Editing a nanobody against a ribbon-helix-helix protein

The target is a ribbon-helix-helix domain-containing protein from Alphaproteobacteria. All structures here are computed, and every effect on binding is a judgment drawn from a model's assessment of the interface, with nothing measured.

Target sequence: MSDGGDARIRKRSVTIGGHRTSVSLEAAFWDELLAIAARRGVSLNALVADIDRERLQGRDLRDATNLSSALRLHVLEALKAPLSR

Starting nanobody: QVKLEESGGGLVQAGGSLRLSCAASERIFSNSAMAWFRQAPGAEREFVAVISWSGSSTYYADSVKGRFTISRDNAKVTVYLQMNNLKREDTAVYFCAVFPGSGDYDPGGSYVYWGQGTQVTVSS

Predicted structure:
């Protein structure tokens, strides 16, 4: 049983575009992102950087989903794909 | 020093089963996703299976789904791959991989650790 651990916010530093950025997500989302990165054979940092780039493509920065939200959405989309009808 | 020790490979007839094990030497990888990859001669290394660090999520390549099962023992920092109903296409060197989470307590979380590989050969 994950008593609050899965929902606990965990802050992690990642490097994006040569700059260190802090990202805060619930532990369960980090768990899934790491599994996704592993499926692709890349580091967690590489995956996060890729998602960051994707969320900003073709968008006004003021309208872009923040990085934490984009990461959560990425996890949600990955989980829904096997169940898509 | 982190070492990954794979075992359980060998020669097996089609339809048979093998169980691969991979033990890491460091308990701090209990916060890591653990995976199996494989590489057939002349091919690129391909994903086989992954288990999240909590053990709550597993993912498989389509080619092995329903036949292979990944599991882990976090206290031993060990990942297992149960391979059933083996086919000639499963012949490859199988690699254990450990994907550490990054964070305040794991500044080296950018590394991926690979085992040396264990040969699985499916005959007939």
């Amino acid at each position: 049983m994950s008593d609050g651990g899965d929902a606990r916010i965990r802050k992690r530093s990642v490097t994006i575009g040569g700059h260190r950025t802090s990202v805060s997500l619930e532990a369960a989302f980090w768990d899934e992102l790491l599994a996704i990165a592993a499926r692709r054979g890349v580091s967690l940092n590489a995956l996060v950087a890729d998602i960051d780039r994707e969320r900003l493509q073709g968008r006004d920065l003021r309208d872009a989903t923040n990085l934490s939200s984009a990461l959560r959405l990425h996890v949600l989309e990955a989980l829904k794909a096997p169940l898509s009808r | 020093q982190v070492k990954l020790e794979e075992s359980g490979g060998g020669l097996v007839q089609a339809g048979g089963s093998l169980r691969l094990s991979c033990a890491a030497s460091e308990r701090i990888f209990s916060n890591s996703a653990m995976a199996w990859f494989r590489q057939a001669p002349g091919a690129e290394r391909e994903f086989v299976a992954v288990i999240s660090w909590s053990g709550s999520s597993t993912y498989y390549a389509d080619s092995v789904k329903g036949r292979f099962t990944i599991s882990r023992d976090n206290a031993k920092v060990t990942v297992y791959l149960q391979m059933n109903n083996l086919k000639r296409e499963d012949t490859a060197v199988y690699f254990c991989a450990v994907f550490p989470g990054s964070g305040d307590y794991d500044p080296g979380g950018s590394y991926v650790y690979w085992g040396q590989g264990t040969q699985v050969t499916v005959s007939s």

The starting design sits against a target helix and the loop after it. In the binder's CDR2 loop, Ser52, Trp53 and Ser54 hydrogen bond to target Asp31, while Ser57 and Tyr59 bond to target Glu32. Ala33 in CDR1 rests on target Leu34, and framework residues Phe37 and Phe47 meet target Gly41 and Arg39, respectively. From CDR3, Phe99 covers target Ala38, Gly41 and Val42, and Val112 lies against target Ser43. Each step edits the template, meaning the best design so far.

What happens when binder Tyr59 is changed to Lys?

Result: Predicted affinity falls sharply. The tyrosine bonds to target Glu32 and lays its ring against Ala35 and Arg39, whereas the lysine variant cannot be placed reliably. Lysine could pair with the glutamate, but it lacks the ring and may be repelled by the arginine.

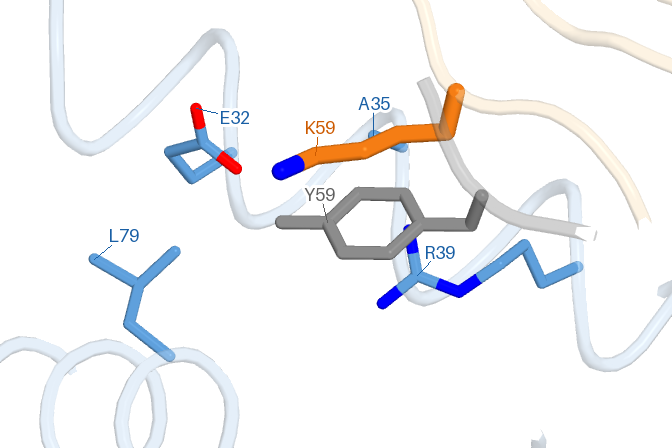
Tyr59 to Lys, with the old side chain gray, the new one orange, and target Glu32, Ala35, Arg39 and Leu79 blue. The close-ups each come from a single predicted structure, whose polar contacts are dashed; some don't hold up in repeat predictions, and the text doesn't count them.

What about Tyr59 to Asn?

Result: Predicted affinity falls, and the binder's position becomes uncertain. Asparagine can hydrogen bond, but is probably too short to reach target Glu32 while covering Ala35 and Arg39.

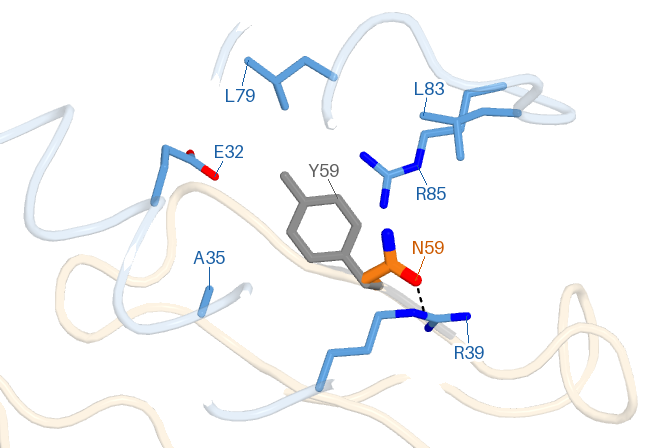
Tyr59 to Asn, with target residues including Glu32, Ala35 and Arg39.

What does Asn31 to Tyr do in the binder's CDR1?

Result: There is a large fall in predicted affinity. The asparagine only grazes target Leu34, yet the variant has no dependable binding arrangement. So faint a contact does not explain the loss.

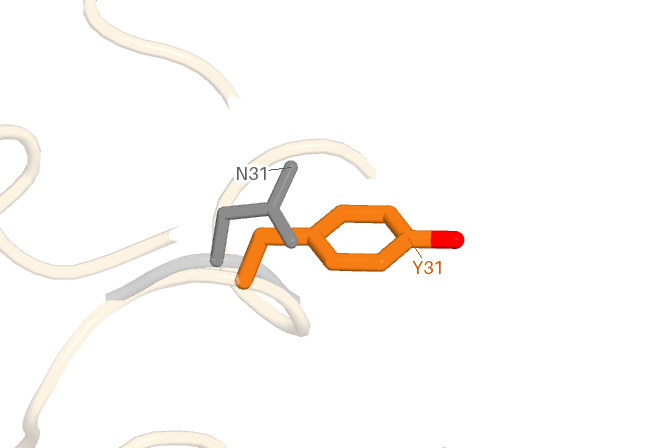
Asn31 to Tyr, overlaid on the template's pose, with no target residue near enough to draw.

How do Ser54 to Thr in CDR2 and Phe99 to Met in CDR3 fare together?

Result: Predicted affinity falls steeply. The serine bonds to target Asp31, the phenylalanine covers target Ala38, Gly41 and Val42, and replacing both leaves no convincing complex. Threonine's extra methyl, the missing ring or both could be responsible.

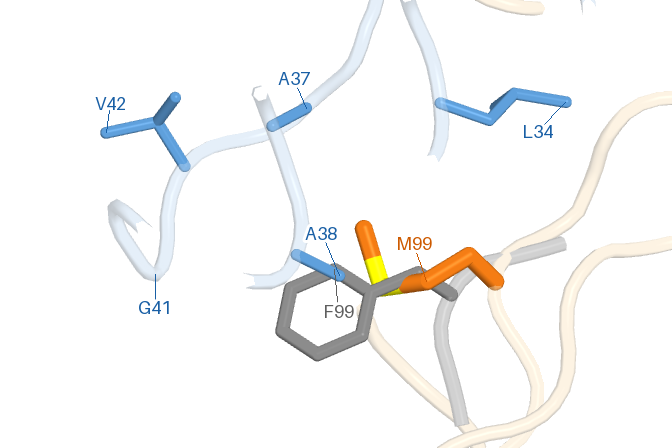
Phe99 to Met, with target Leu34, Ala37, Ala38, Gly41 and Val42.

And Phe99 to His on its own?

Result: Again predicted affinity falls a long way, with no trustworthy placement. Histidine keeps a ring, but a smaller, more polar one that likely suits the nonpolar patch at target Ala38 and Val42 poorly.

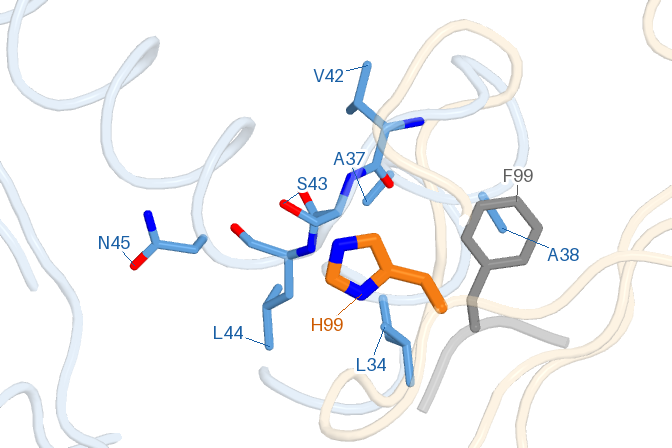
Phe99 to His on the template's pose, with target residues including Leu34, Ala38 and Val42.

What follows from Ser57 to Asp in CDR2?

Result: Predicted affinity falls heavily. The serine hydrogen bonds to target Glu32, and the variant finds no clear seat. A negative charge beside target Asp31 and Glu32 is plausibly repelled.

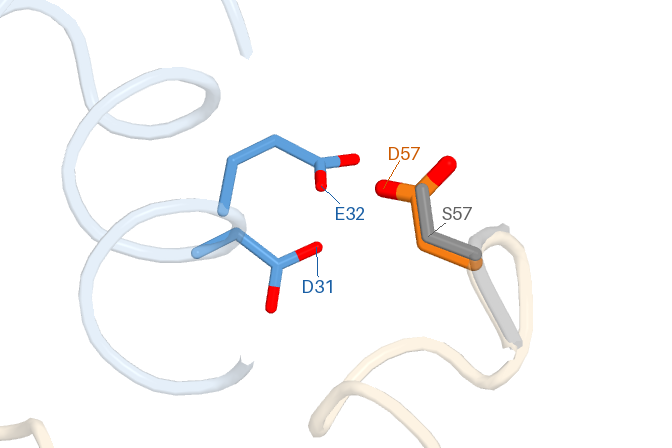
Ser57 to Asp on the template's pose, beside target Asp31 and Glu32.

What if Ser57 to His comes with Ser102 to Asn in CDR3?

Result: The pair brings a large fall in predicted affinity and an unresolved binding mode. Ser57 bonds to target Glu32 while Ser102 only brushes target Arg12, which makes the first edit the likelier cause, though this step cannot separate them.

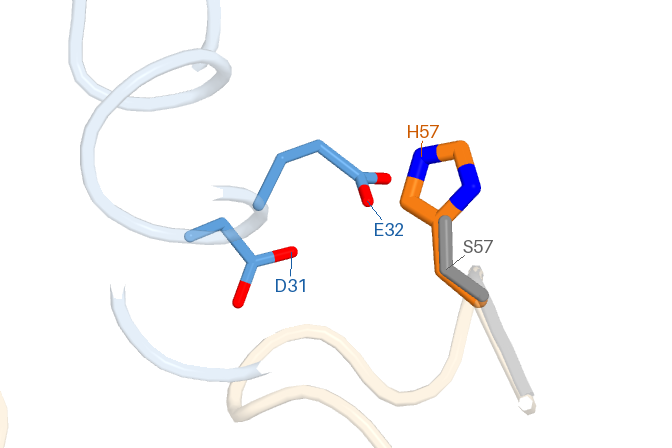
Ser57 to His on the template's pose, beside target Asp31 and Glu32.

What does Tyr105 to Asp do in CDR3?

Result: Predicted affinity rises, and Asp105 joins the template. Neither side chain keeps a lasting contact with the target, although binder Val112 now also rests on target Val42. The loop may settle differently, but the contacts offer no direct explanation.

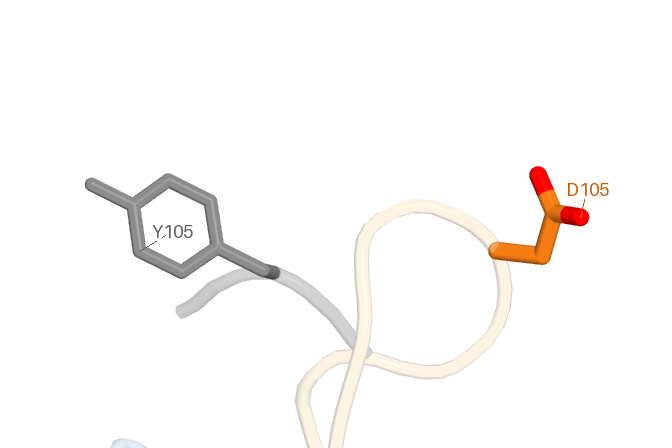
Tyr105 to Asp, with the old binder overlaid on the new pose and no target residue near enough to draw.

On this template, how does Ser102 to Arg fare?

Result: Predicted affinity falls. The serine here hydrogen bonds to target Arg12, which the new arginine hardly meets, perhaps because like charges repel. Binder Gly101 gains a backbone bond to target Arg12 and binder Asp104 a salt bridge to target Arg20, but the backbone link from binder Gly109 to target Asn45 is lost.

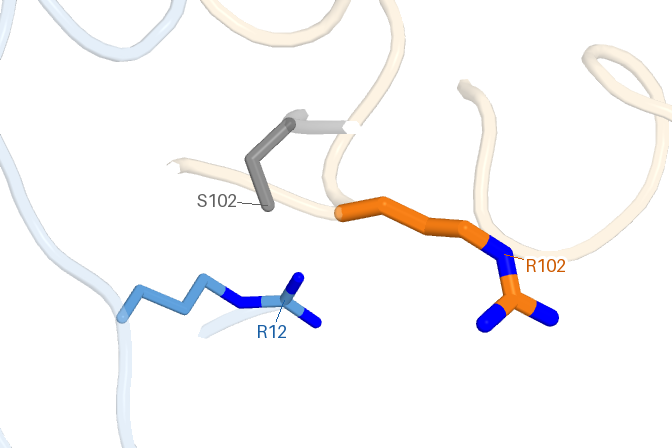
Ser102 to Arg, beside target Arg12.

What comes of Val112 to Ile in CDR3?

Result: Predicted affinity holds about level, so the template keeps valine. Both branched side chains lie against target Val42 and Ser43. An added hydrogen bond from binder Trp53 to target Asp31 brings no evident benefit.

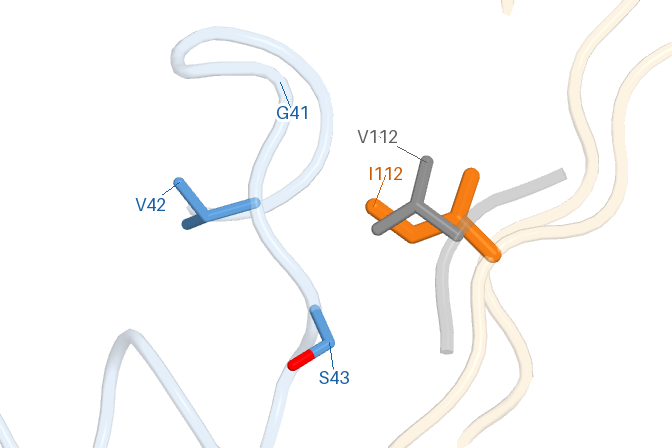
Val112 to Ile, with target Gly41, Val42 and Ser43.

What if Ser102 to Arg is paired with Gly103 to Glu?

Result: There is little change in predicted affinity, and neither edit is kept. Arg102 trades serine's hydrogen bond for glancing contact with target Arg10 and Arg12, while Glu103 bonds to the backbone of target Ser13, where glycine had no steady partner. Binder Gly101 gains a backbone bond to target Arg12, but binder Ser56 and Val112 let go of target Asp31 and Val42, respectively. The glutamate appears to offset the arginine's cost.

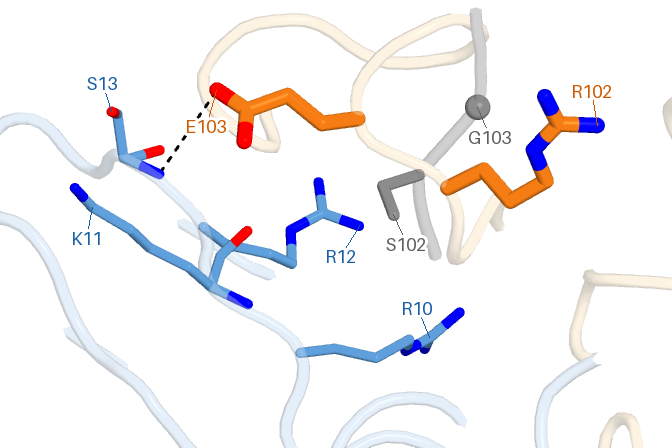
Ser102 to Arg and Gly103 to Glu, with the old binder on the new pose and target Arg10 through Ser13.

How does CDR3 respond to Phe99 to Val with Gly108 to Arg?

Result: Predicted affinity falls sharply, and no reliable complex emerges. In the template, Phe99 spans target Ala37, Ala38, Gly41 and Val42, and Gly108 skims target Ser13, Val14 and Asn45. Valine may leave a gap and arginine may crowd its neighbors, but their shares are unknown.

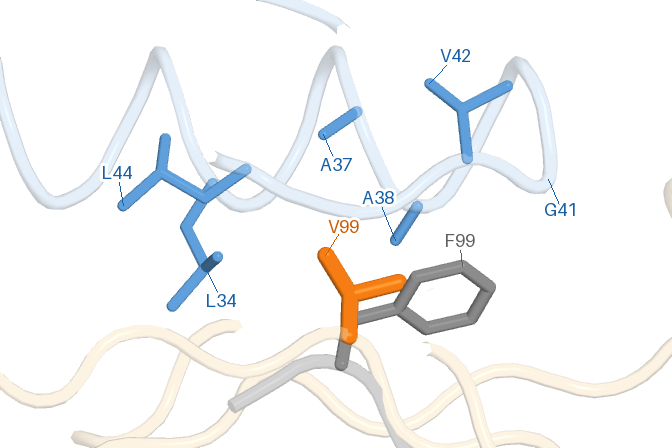
Phe99 to Val on the template's pose, with target residues including Ala37, Ala38, Gly41 and Val42.

What about Phe99 to Leu alone?

Result: The fall in predicted affinity is large, and the docking is uncertain. Leucine is hydrophobic too, so the target patch from Ala37 to Val42 seems to need the breadth of an aromatic ring as well.

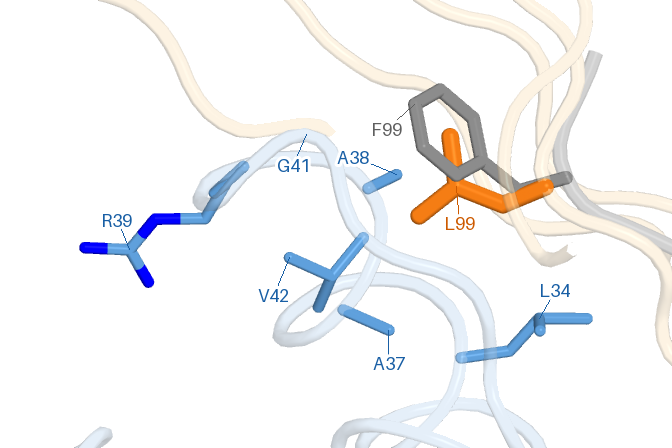
Phe99 to Leu on the template's pose, with target residues including Leu34, Ala38 and Val42.

What does Ser54 to Asn do in CDR2?

Result: Predicted affinity falls steeply. Serine holds target Asp31 through backbone and side chain, whereas asparagine merely brushes target Asp6. Binder Ser56 loses its bond to Asp31 too, suggesting that the longer side chain disturbs the turn around this acid.

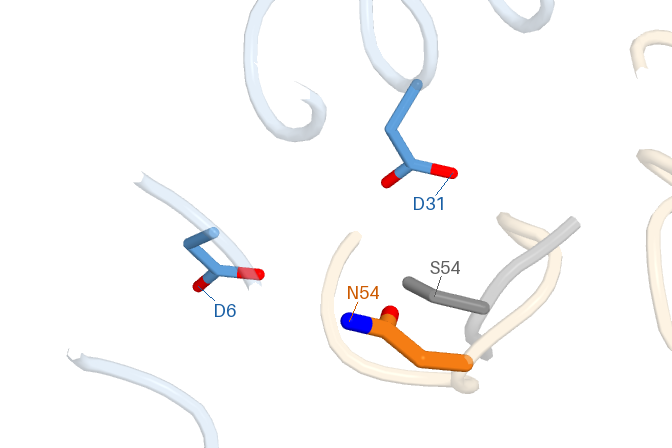
Ser54 to Asn, with target Asp6 and Asp31.

How does Gly103 to Glu behave by itself in CDR3?

Result: Predicted affinity is essentially unchanged, and glycine stays. Glycine makes no steady contact, and glutamate reaches only the fringe of target Arg10 and Arg12, forming no salt bridge despite the opposite charges.

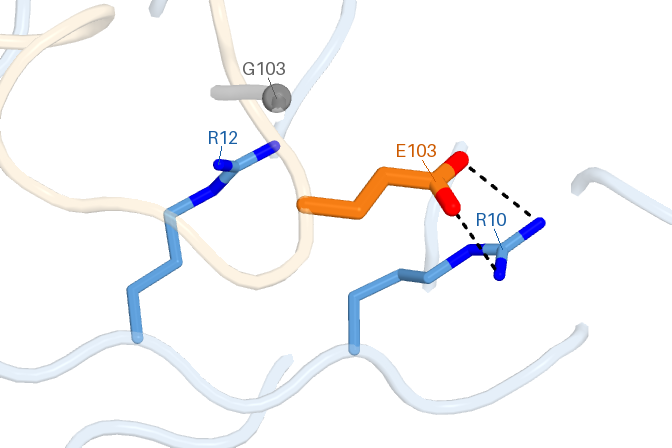
Gly103 to Glu, with the old binder on the new pose and target Arg10 and Arg12.

What happens with binder Val112 to Tyr?

Result: Predicted affinity falls far below the template's. Valine fits against target Val42 and Ser43, while the tyrosine variant has no settled position. Since isoleucine is tolerated, the ring is probably too bulky.

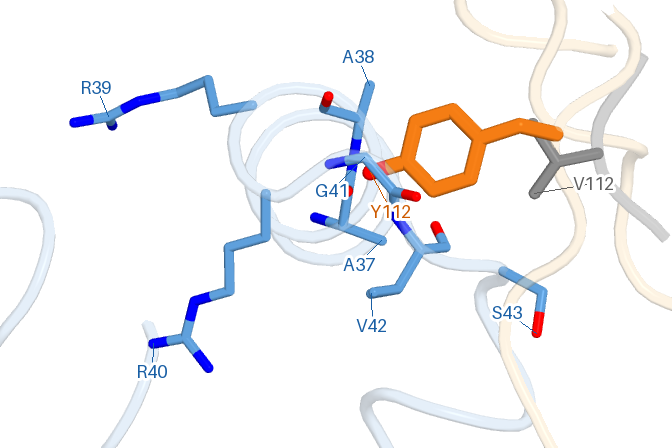
Val112 to Tyr on the template's pose, with target Ala37 through Ser43.

What do Ser52 to Thr in CDR2 and Pro107 to Gly in CDR3 do together?

Result: Predicted affinity rises, and both enter the template. Threonine presses against target Asp31 in place of serine's hydrogen bond, and glycine gives up proline's contact with target Arg20. Binder Phe47 gains contact with target Ala38, while Asp31 loses its backbone bonds with binder Trp53 and Ser54 and its bond with Ser56. Closer packing or a freer CDR3 may outweigh these losses, but neither edit can be credited alone.

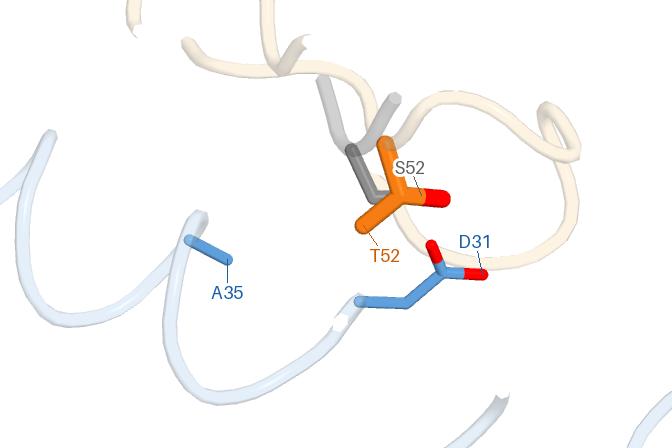
Ser52 to Thr, with target Asp31 and Ala35.

What about Phe99 to Trp in CDR3?

Result: Predicted affinity rises, and tryptophan is kept. It retains phenylalanine's contacts with target Ala37, Ala38, Gly41 and Val42, extends to Leu34 and Ser43, and hydrogen bonds to the Val42 backbone. A broader ring with an NH donor seems well matched to this patch. Target Arg12 also gains a backbone bond with binder Pro100, packing from Ser102 and a salt bridge with Asp106.

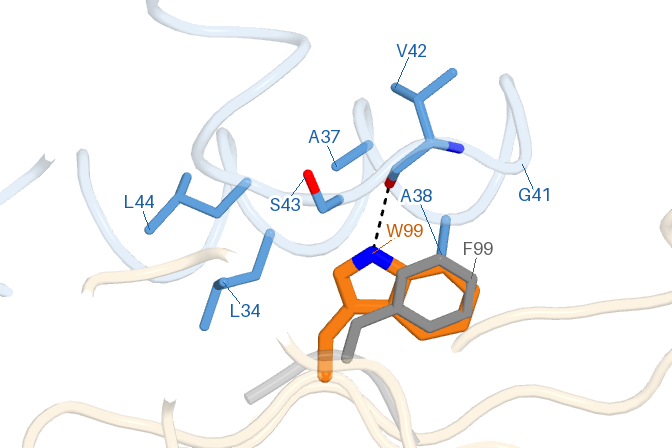
Phe99 to Trp, with target Leu34, Ala37, Ala38 and Gly41 through Leu44.

The best design overall carries Ser52 to Thr, Phe99 to Trp, Tyr105 to Asp and Pro107 to Gly. Its predicted affinity is far above the start's, and its interface is modelled with confidence.

Final nanobody: QVKLEESGGGLVQAGGSLRLSCAASERIFSNSAMAWFRQAPGAEREFVAVITWSGSSTYYADSVKGRFTISRDNAKVTVYLQMNNLKREDTAVYFCAVWPGSGDDDGGGSYVYWGQGTQVTVSS

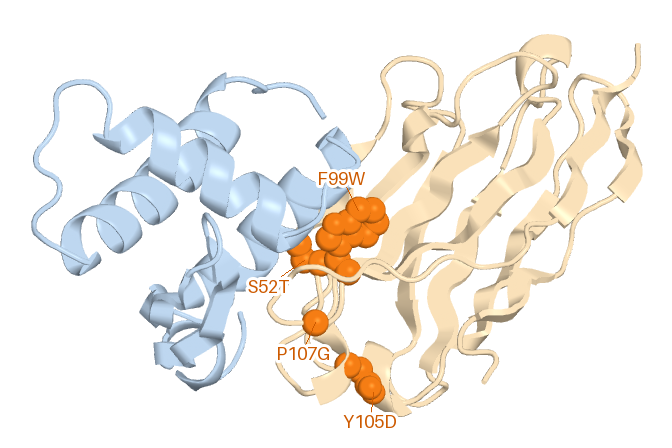
The final complex, with the target pale blue, the binder pale orange and side chains that differ from the start as orange spheres.

What does this target want from a binder?

The predictions favor a large aromatic at binder position 99, preferably tryptophan, over the target surface from Leu34 to Ser43, with a compact valine or isoleucine at binder position 112. Facing target Asp31 and Glu32, they favor neutral hydroxyl side chains: the small Thr52, Ser54 and Ser57, plus Tyr59, whose ring also covers target Ala35 and Arg39. Framework Phe37 and Phe47 add packing, and the preferred CDR3 engages target Arg12, Leu44 and Asn45 while carrying Asp105 and Gly107, the latter tested only alongside Thr52.

They argue against smaller side chains at binder position 99, lysine or asparagine at 59, an acid at 57, asparagine at 54, tyrosine at 31 or 112, and arginine at 102 on its own.